Designing a nanobody against a bacterial carrier domain protein

The target is a bacterial carrier domain-containing protein, possibly a single domain of it: MERTEILSIMNAIMAKKGRAEITDESQATRDVNFRSLDFSEAALRIEMKIDRELTFDAASMRKIETVKDVLDFFEEATKPA

The site spans helices and loops, combining hydrophobic side chains with charged ones. The starting binder is a nanobody: EVQLVESGGGLVQPGGSLTLSCAASGSTFSVDVMAWYRQAPGKKRELVAGIFILGITVYMDSVKGRFTISRDNAKNSVYLQMNSLRAEDTAVYYCAAGVWGIGLGEEEFEYWGQGTLVTVSS

Predicted complex (target, then binder):
């Protein structure tokens, strides 16, 4: 899944909750108010769109701090097996 | 605020089982992610398992298939079922909880328990 599509899914969640659009991927996720519940919702929407379950490994999840890290994670996780 | 209390640690033989429990008290509807970390003597603290409020689970490779994380949102509790225990599982196990962070690094968790010791020894 392309990074622009992933960010669009994330921003659809932000808009549903009345939050400002994410435009700077270098910001920490907490600074843009994209929280752990929002990550879970984004993951579910992505799984439905690609019609498969994502795998979440401990090493990858320990790295996530910024919006860029979330985009990198989902881009890698949605690559064809 | 959230306070975390772990229980269920103890001495067990290799191949045995233990269930760790972590009870959260305080404002529990603000806790979206919970995790178990562990620290063996002389080693860095490591993520064992994590669980998000919507059910996404994460496991370190060495415990996959042996450990199961679960949560009971009504009881504000998280559990770690540990089966087929090995000597290398010996560590202090810490419960952690977060609202704001997405990653499972230590800095992403706002609340930590004091730890419960698990010793796996013949």
């Amino acid at each position: 899944m392309e990074r622009t599509e992933i960010l669009s899914i994330m921003n659809a969640i932000m808009a549903k909750k009345g939050r400002a659009e994410i435009t700077d991927e270098s910001q920490a996720t907490r600074d843009v108010n994209f929280r752990s519940l929002d990550f879970s919702e984004a993951a579910l929407r992505i799984e439905m769109k690609i019609d498969r379950e994502l795998t979440f490994d401990a090493a990858s999840m320990r790295k996530i701090e910024t919006v860029k890290d979330v985009l990198d994670f989902f881009e890698e996780a949605t690559k064809p097996a | 605020e959230v306070q975390l209390v772990e229980s269920g640690g103890g001495l067990v033989q290799p191949g045995g089982s233990l269930t760790l429990s972590c009870a959260a008290s305080g404002s529990t509807f603000s806790v979206d992610v919970m995790a178990w970390y562990r620290q063996a003597p002389g080693k860095k603290r490591e993520l064992v398992a994590g669980i998000f409020i919507l059910g996404i689970t994460v496991y370190m490779d060495s415990v996959k298939g042996r450990f199961t994380i679960s949560r009971d949102n009504a009881k504000n509790s998280v559990y770690l079922q540990m089966n087929s225990l090995r000597a290398e599982d010996t560590a202090v196990y810490y419960c952690a909880a977060g609202v704001w962070g997405i990653g499972l690094g230590e800095e992403e968790f706002e609340y930590w328990g004091q730890g419960t010791l698990v010793t796996v020894s013949s």

Numbering runs sequentially along each chain, not by an antibody scheme. The target offers nonpolar surface at Phe34, Leu37, Phe39, Phe56, Met61 and Ile64, positive charge at Arg30, Arg35 and Arg62, and negative charge at Glu47 and Glu65. The binder engages it mainly through three loops, CDR1, CDR2 and CDR3.

All structures and binding outcomes here come from computation, not experiment. Each variant is built from, and compared with, the best design so far, called the reference.

Problem: Binder Thr28 in CDR1 has no steady target contact, while Leu104 in CDR3 rests against target Met61 and shares a backbone hydrogen bond with it. What follows from changing threonine 28 to isoleucine and leucine 104 to glycine?

Solution: The variant ranks about the same, so the starting design remains the reference. Gly104 makes its backbone hydrogen bond with target Ile64 instead, which may offset the lost contact.

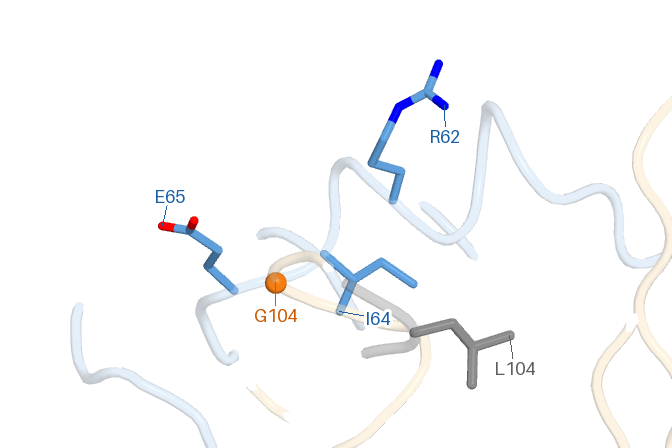
Leucine 104 to glycine near target Arg62, Ile64 and Glu65, with the old binder laid onto the new pose (old side chain gray, new orange, target blue). Only one of the repeated predictions is pictured each time, with dashes for its possible hydrogen bonds; some don't hold up in repeat predictions, and the text doesn't count them.

Problem: Binder Asp32 in CDR1 hydrogen-bonds to target Ser36. What does changing aspartate 32 to glutamate do?

Solution: Predicted affinity is essentially unchanged, and the reference stays. The longer side chain forms a salt bridge with target Arg35 and hydrogen-bonds to the backbone of Ser36 and Leu37. These attractive contacts bring no evident net gain.

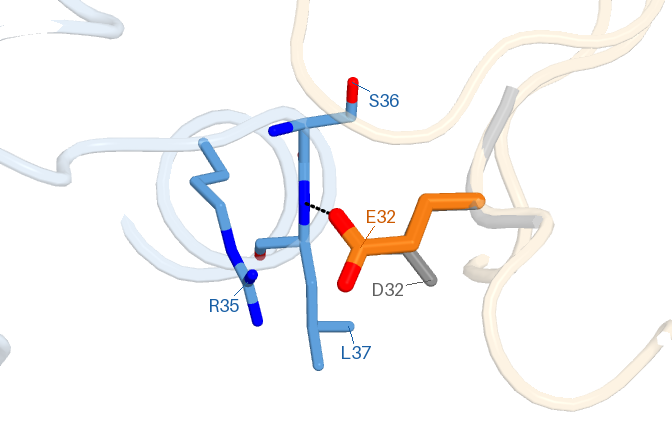
Aspartate 32 to glutamate, with target Arg35, Ser36 and Leu37.

Problem: In CDR3, binder Ile102 nestles among target Thr29, Phe34, Arg35, Phe39 and Ile64, while binder Glu106 has no steady partner. How does changing isoleucine 102 to glutamine and glutamate 106 to tryptophan turn out?

Solution: The calculation disfavors the pair, which is dropped. No reliable bound arrangement emerges. A polar amide may suit the largely nonpolar pocket poorly, although the tryptophan could also be responsible.

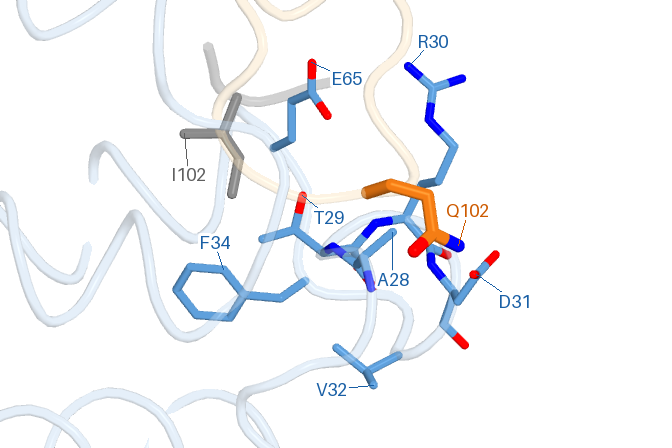
Isoleucine 102 to glutamine, overlaid on the reference pose near target Thr29, Arg30 and Phe34.

Problem: Binder Asp32 bonds to target Ser36, binder Ile102 fills its pocket, and Glu110 in CDR3 pairs with target Arg30. What comes of changing aspartate 32 to tryptophan, isoleucine 102 to tyrosine and glutamate 110 to tyrosine?

Solution: This variant ranks worse and is set aside. Its placement on the target is uncertain. Crowding by the rings and loss of acidic partners for the target's arginines are both plausible causes.

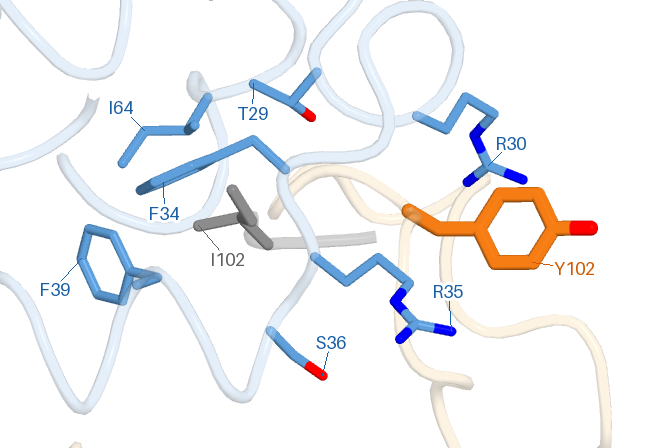
Isoleucine 102 to tyrosine, overlaid on the reference pose among target Phe34, Phe39 and Ile64.

Problem: In CDR3, Val99 grazes target Arg35 and Ser36, Leu104 contacts target Met61, and Gly105 brushes target Met61 and Arg62. What about valine 99 to phenylalanine, leucine 104 to glycine and glycine 105 to serine?

Solution: The ranking hardly moves, and none is kept. Phe99 hydrogen-bonds to target Ser36 through its backbone, which requires no aromatic ring. Gly104 only skims target Met61 and Ser105 has no steady contact, so gains and losses may cancel.

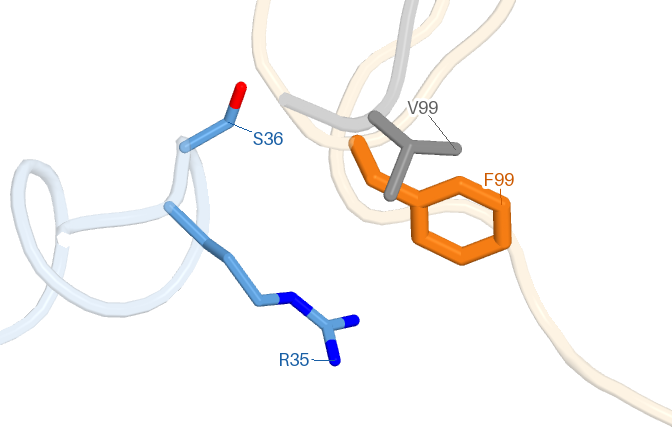
Valine 99 to phenylalanine, with target Arg35 and Ser36.

Problem: Binder Ile56 in CDR2 lies against target Ser40 and Phe56, and binder Gly105 lightly touches target Met61 and Arg62. What is the effect of isoleucine 56 to arginine with glycine 105 to arginine?

Solution: Predicted affinity is higher, and this variant becomes the reference. Arg56 forms a salt bridge with target Glu47, hydrogen-bonds to the backbone of target Leu54 and still contacts Phe56. Arg105 pairs with target Glu65 and bonds to the backbone of target Arg62. Matching the target's acidic residues probably helps, though neither substitution is tested alone.

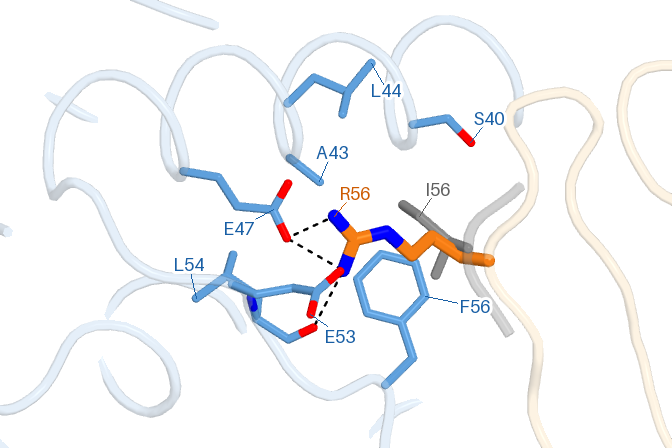
Isoleucine 56 to arginine, with target Glu47, Leu54 and Phe56.

Problem: Binder Gly103 in CDR3 makes only glancing contact with target Met61, Arg62 and Ile64. How does glycine 103 to leucine fare?

Solution: It ranks far worse and is discarded. With no dependable model of the complex, the cause is uncertain, but leucine may be too bulky where the loop passes close to the target.

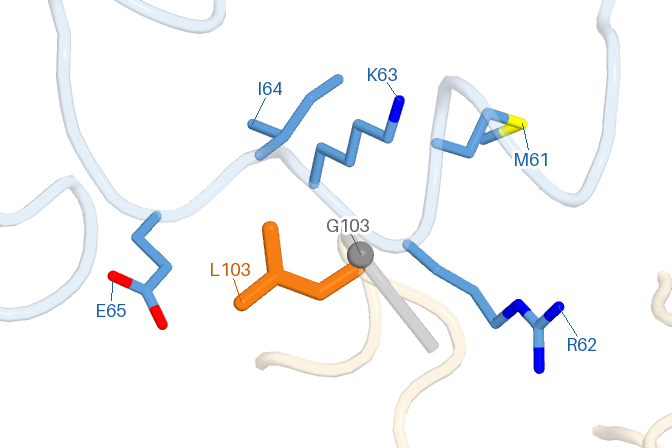
Glycine 103 to leucine, with target Met61, Arg62 and Ile64.

Problem: Binder Val99 now leans on target Arg35 and hydrogen-bonds through its backbone to target Ser36. What happens on changing valine 99 to lysine?

Solution: The calculation has no clear preference, so valine stays. Lys99 keeps those contacts while bringing positive charge near target Arg35. The tolerance of both lysine and phenylalanine suggests that this position works mostly through its backbone.

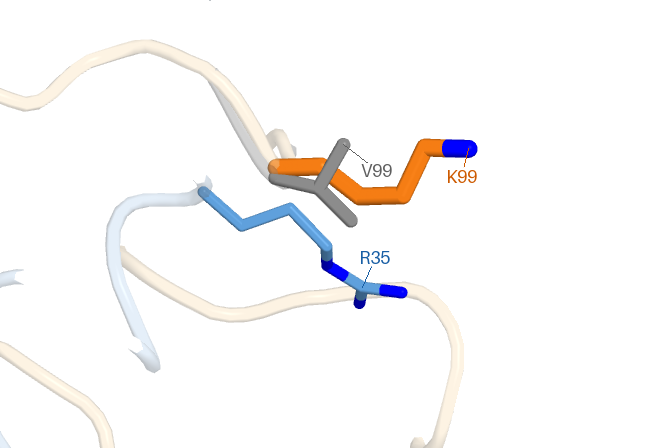
Valine 99 to lysine, beside target Arg35.

Problem: Binder Arg56 engages target Glu47, Leu54 and Phe56, while binder Ile102 sits by target Phe34, Phe39 and Ile64. What results from arginine 56 to glycine and isoleucine 102 to phenylalanine?

Solution: Predicted affinity is much lower, and the reference stands. Gly56 loses the salt bridge and hydrogen bond, scarcely reaching target Phe56. Phe102 stays in the pocket but loses target Phe34. The contacts point toward the missing arginine, without excluding a cost from the ring.

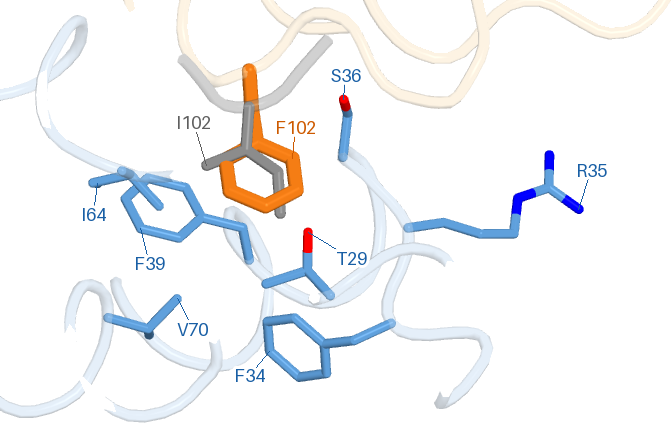
Isoleucine 102 to phenylalanine, among target Thr29, Phe34, Phe39 and Ile64.

Problem: Binder Asp32 now pairs with target Arg35, Phe52 in CDR2 contacts target Ser36, Phe56 and Met61, and binder Arg105 pairs with target Glu65. What do aspartate 32 to asparagine, phenylalanine 52 to arginine and arginine 105 to lysine do together?

Solution: The combination is strongly disfavored by the calculation and is not kept. It cannot be placed reliably on the target. Burying a charge at position 52 and neutralizing the partner of target Arg35 could both be costly.

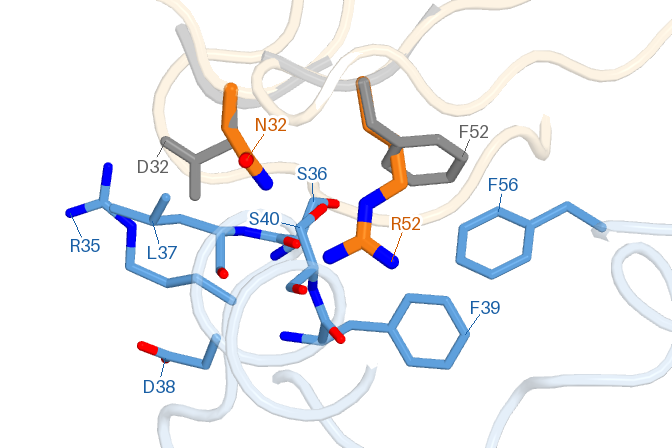
Phenylalanine 52 to arginine and aspartate 32 to asparagine, overlaid on the reference pose near target Arg35, Ser36 and Phe56.

Problem: Binder Glu108 in CDR3 has no steady target contact in this reference. Where does glutamate 108 to threonine rank?

Solution: It ranks worse, so glutamate stays. Thr108 has no steady contact either, leaving the result without a direct explanation. Elsewhere, binder Arg105 loses its hydrogen bond to target Arg62, hinting at a loop shift. Attraction to target Arg30, the glutamate's partner in the starting design, may also matter.

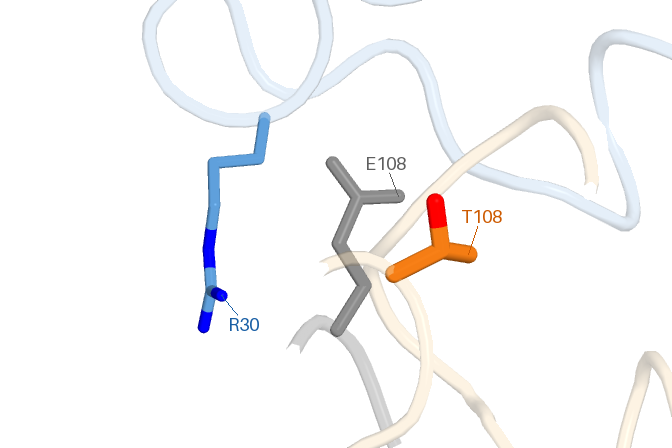
Glutamate 108 to threonine, with target Arg30.

Problem: Binder Asp32 touches target Arg35, Ser36 and Leu37, with a salt bridge to Arg35 and a hydrogen bond to the Leu37 backbone. What does aspartate 32 to glutamate do in the present reference?

Solution: This time it is favored by the calculation and joins the reference. Glu32 keeps the salt bridge and hydrogen bond but adds no new contact, so the gain is not readily explained. Its extra reach may suit the pose adopted with binder Arg56 and Arg105, which were absent when the same substitution made no difference.

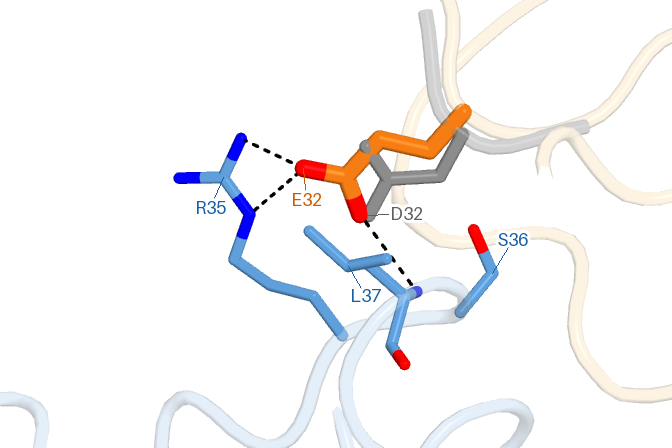
Aspartate 32 to glutamate, beside target Arg35, Ser36 and Leu37.

Problem: Binder Trp100 in CDR3 lies across target Arg30, Asn33 and Arg35. What follows from tryptophan 100 to glutamine?

Solution: Predicted affinity is far lower, and tryptophan is retained. Gln100 only brushes this stretch of the target. A broad aromatic ring can stack against arginine side chains, and the smaller amide probably cannot replace that surface.

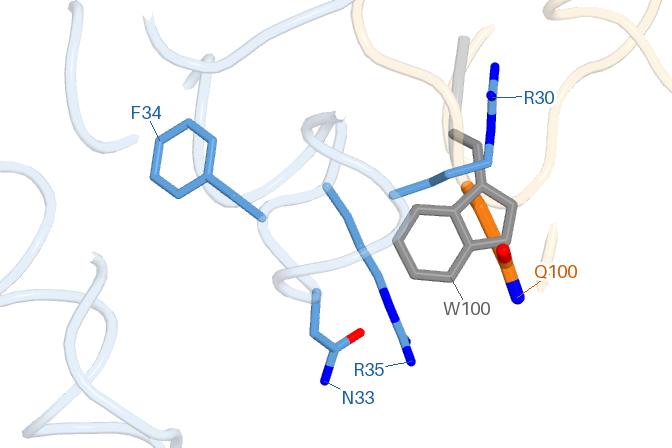
Tryptophan 100 to glutamine, with target Arg30, Asn33, Phe34 and Arg35.

Problem: Binder Glu32 pairs with target Arg35, binder Ile102 occupies its pocket, and the backbone of binder Leu104 bonds to target Arg62. How do glutamate 32 to aspartate, isoleucine 102 to leucine and leucine 104 to glycine fare?

Solution: The variant ranks far worse and is dropped. Asp32 lacks the salt bridge, Leu102 loses the pocket contacts and merely grazes target Met61, and Gly104 loses the hydrogen bond. Reversing the gain at position 32 probably contributes, and leucine's different branching may fit the pocket poorly.

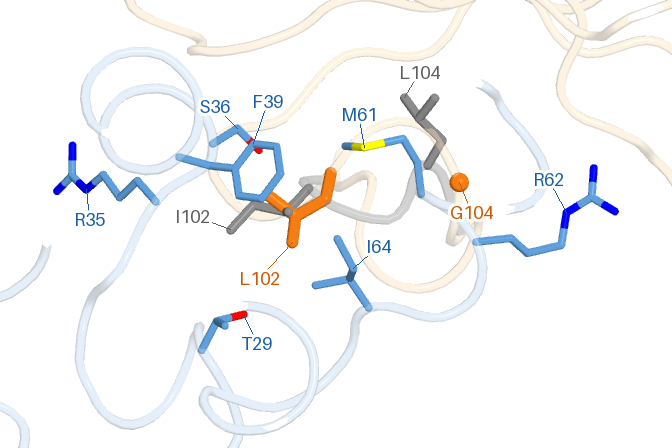
Isoleucine 102 to leucine and leucine 104 to glycine, with target Phe39, Met61, Arg62 and Ile64.

Problem: Binder Gly101 in CDR3 just reaches target Ser36. What is the effect of glycine 101 to asparagine?

Solution: Predicted affinity stays about level, and the reference is unchanged. Asn101 finds no steady partner on the target, which may be why the added side chain matters little.

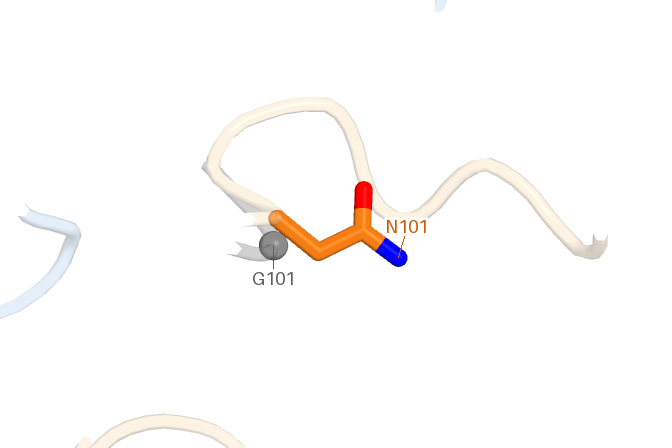
Glycine 101 to asparagine, with no target residue close enough to draw.

Problem: Binder Phe29 in CDR1 grazes target Arg35, binder Gly101 skims target Ser36, and binder Gly103 brushes target Met61, Arg62 and Ile64. What comes of phenylalanine 29 to serine, glycine 101 to asparagine and glycine 103 to serine?

Solution: The variant ranks better, and all three substitutions are kept. Ser103 settles against target Arg62 and Ile64, whereas Ser29 has no steady contact and Asn101 hardly touches target Ser36. Serine may fill a space too tight for leucine, though its contribution is not isolated.

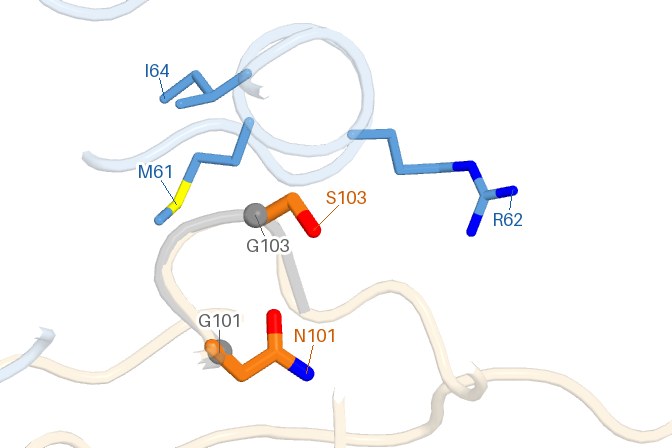
Glycine 103 to serine and glycine 101 to asparagine, with target Met61, Arg62 and Ile64.

This variant is the best overall, ranking far better than the start, with a confidently predicted interface. It carries Ser29, Glu32, Arg56, Asn101, Ser103 and Arg105: EVQLVESGGGLVQPGGSLTLSCAASGSTSSVEVMAWYRQAPGKKRELVAGIFILGRTVYMDSVKGRFTISRDNAKNSVYLQMNSLRAEDTAVYYCAAGVWNISLREEEFEYWGQGTLVTVSS

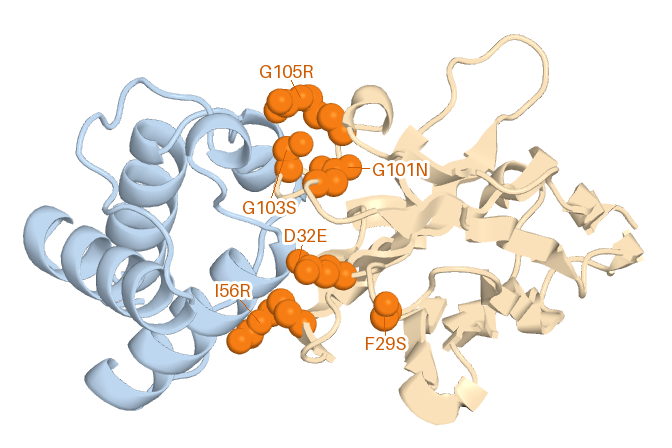
The final complex, with the target pale blue, the binder pale orange and side chains that differ from the start as orange spheres.

Against this target, the predictions favor a CDR3 with a broad aromatic side chain, Trp100, against target Arg30 and Arg35, and Ile102 in the pocket by target Phe34, Phe39 and Ile64. Every replacement of Ile102 appears in a disfavored variant, though always alongside other substitutions. In CDR2, Phe52, Leu54 and Val58 supply further hydrophobic contact, covering target Leu37, Leu44, Phe56 and Met61.

Around this core, the predictions favor long, complementary charged side chains: glutamate at binder position 32 for target Arg35, arginine at 56 for target Glu47, and glutamate at 108 for target Arg30. Binder Arg105 initially pairs with target Glu65, but in the final model it bonds to the backbone of target Arg62 and Ile64. Binder positions 99 and 101 appear tolerant, while 103 suits a small residue.

The calculation most clearly disfavors a bulky leucine at binder position 103, glutamine in place of Trp100 and threonine in place of Glu108. With less certainty, because the substitutions come in groups, it also argues against stripping the side chain from binder position 56 or placing a charge at 52.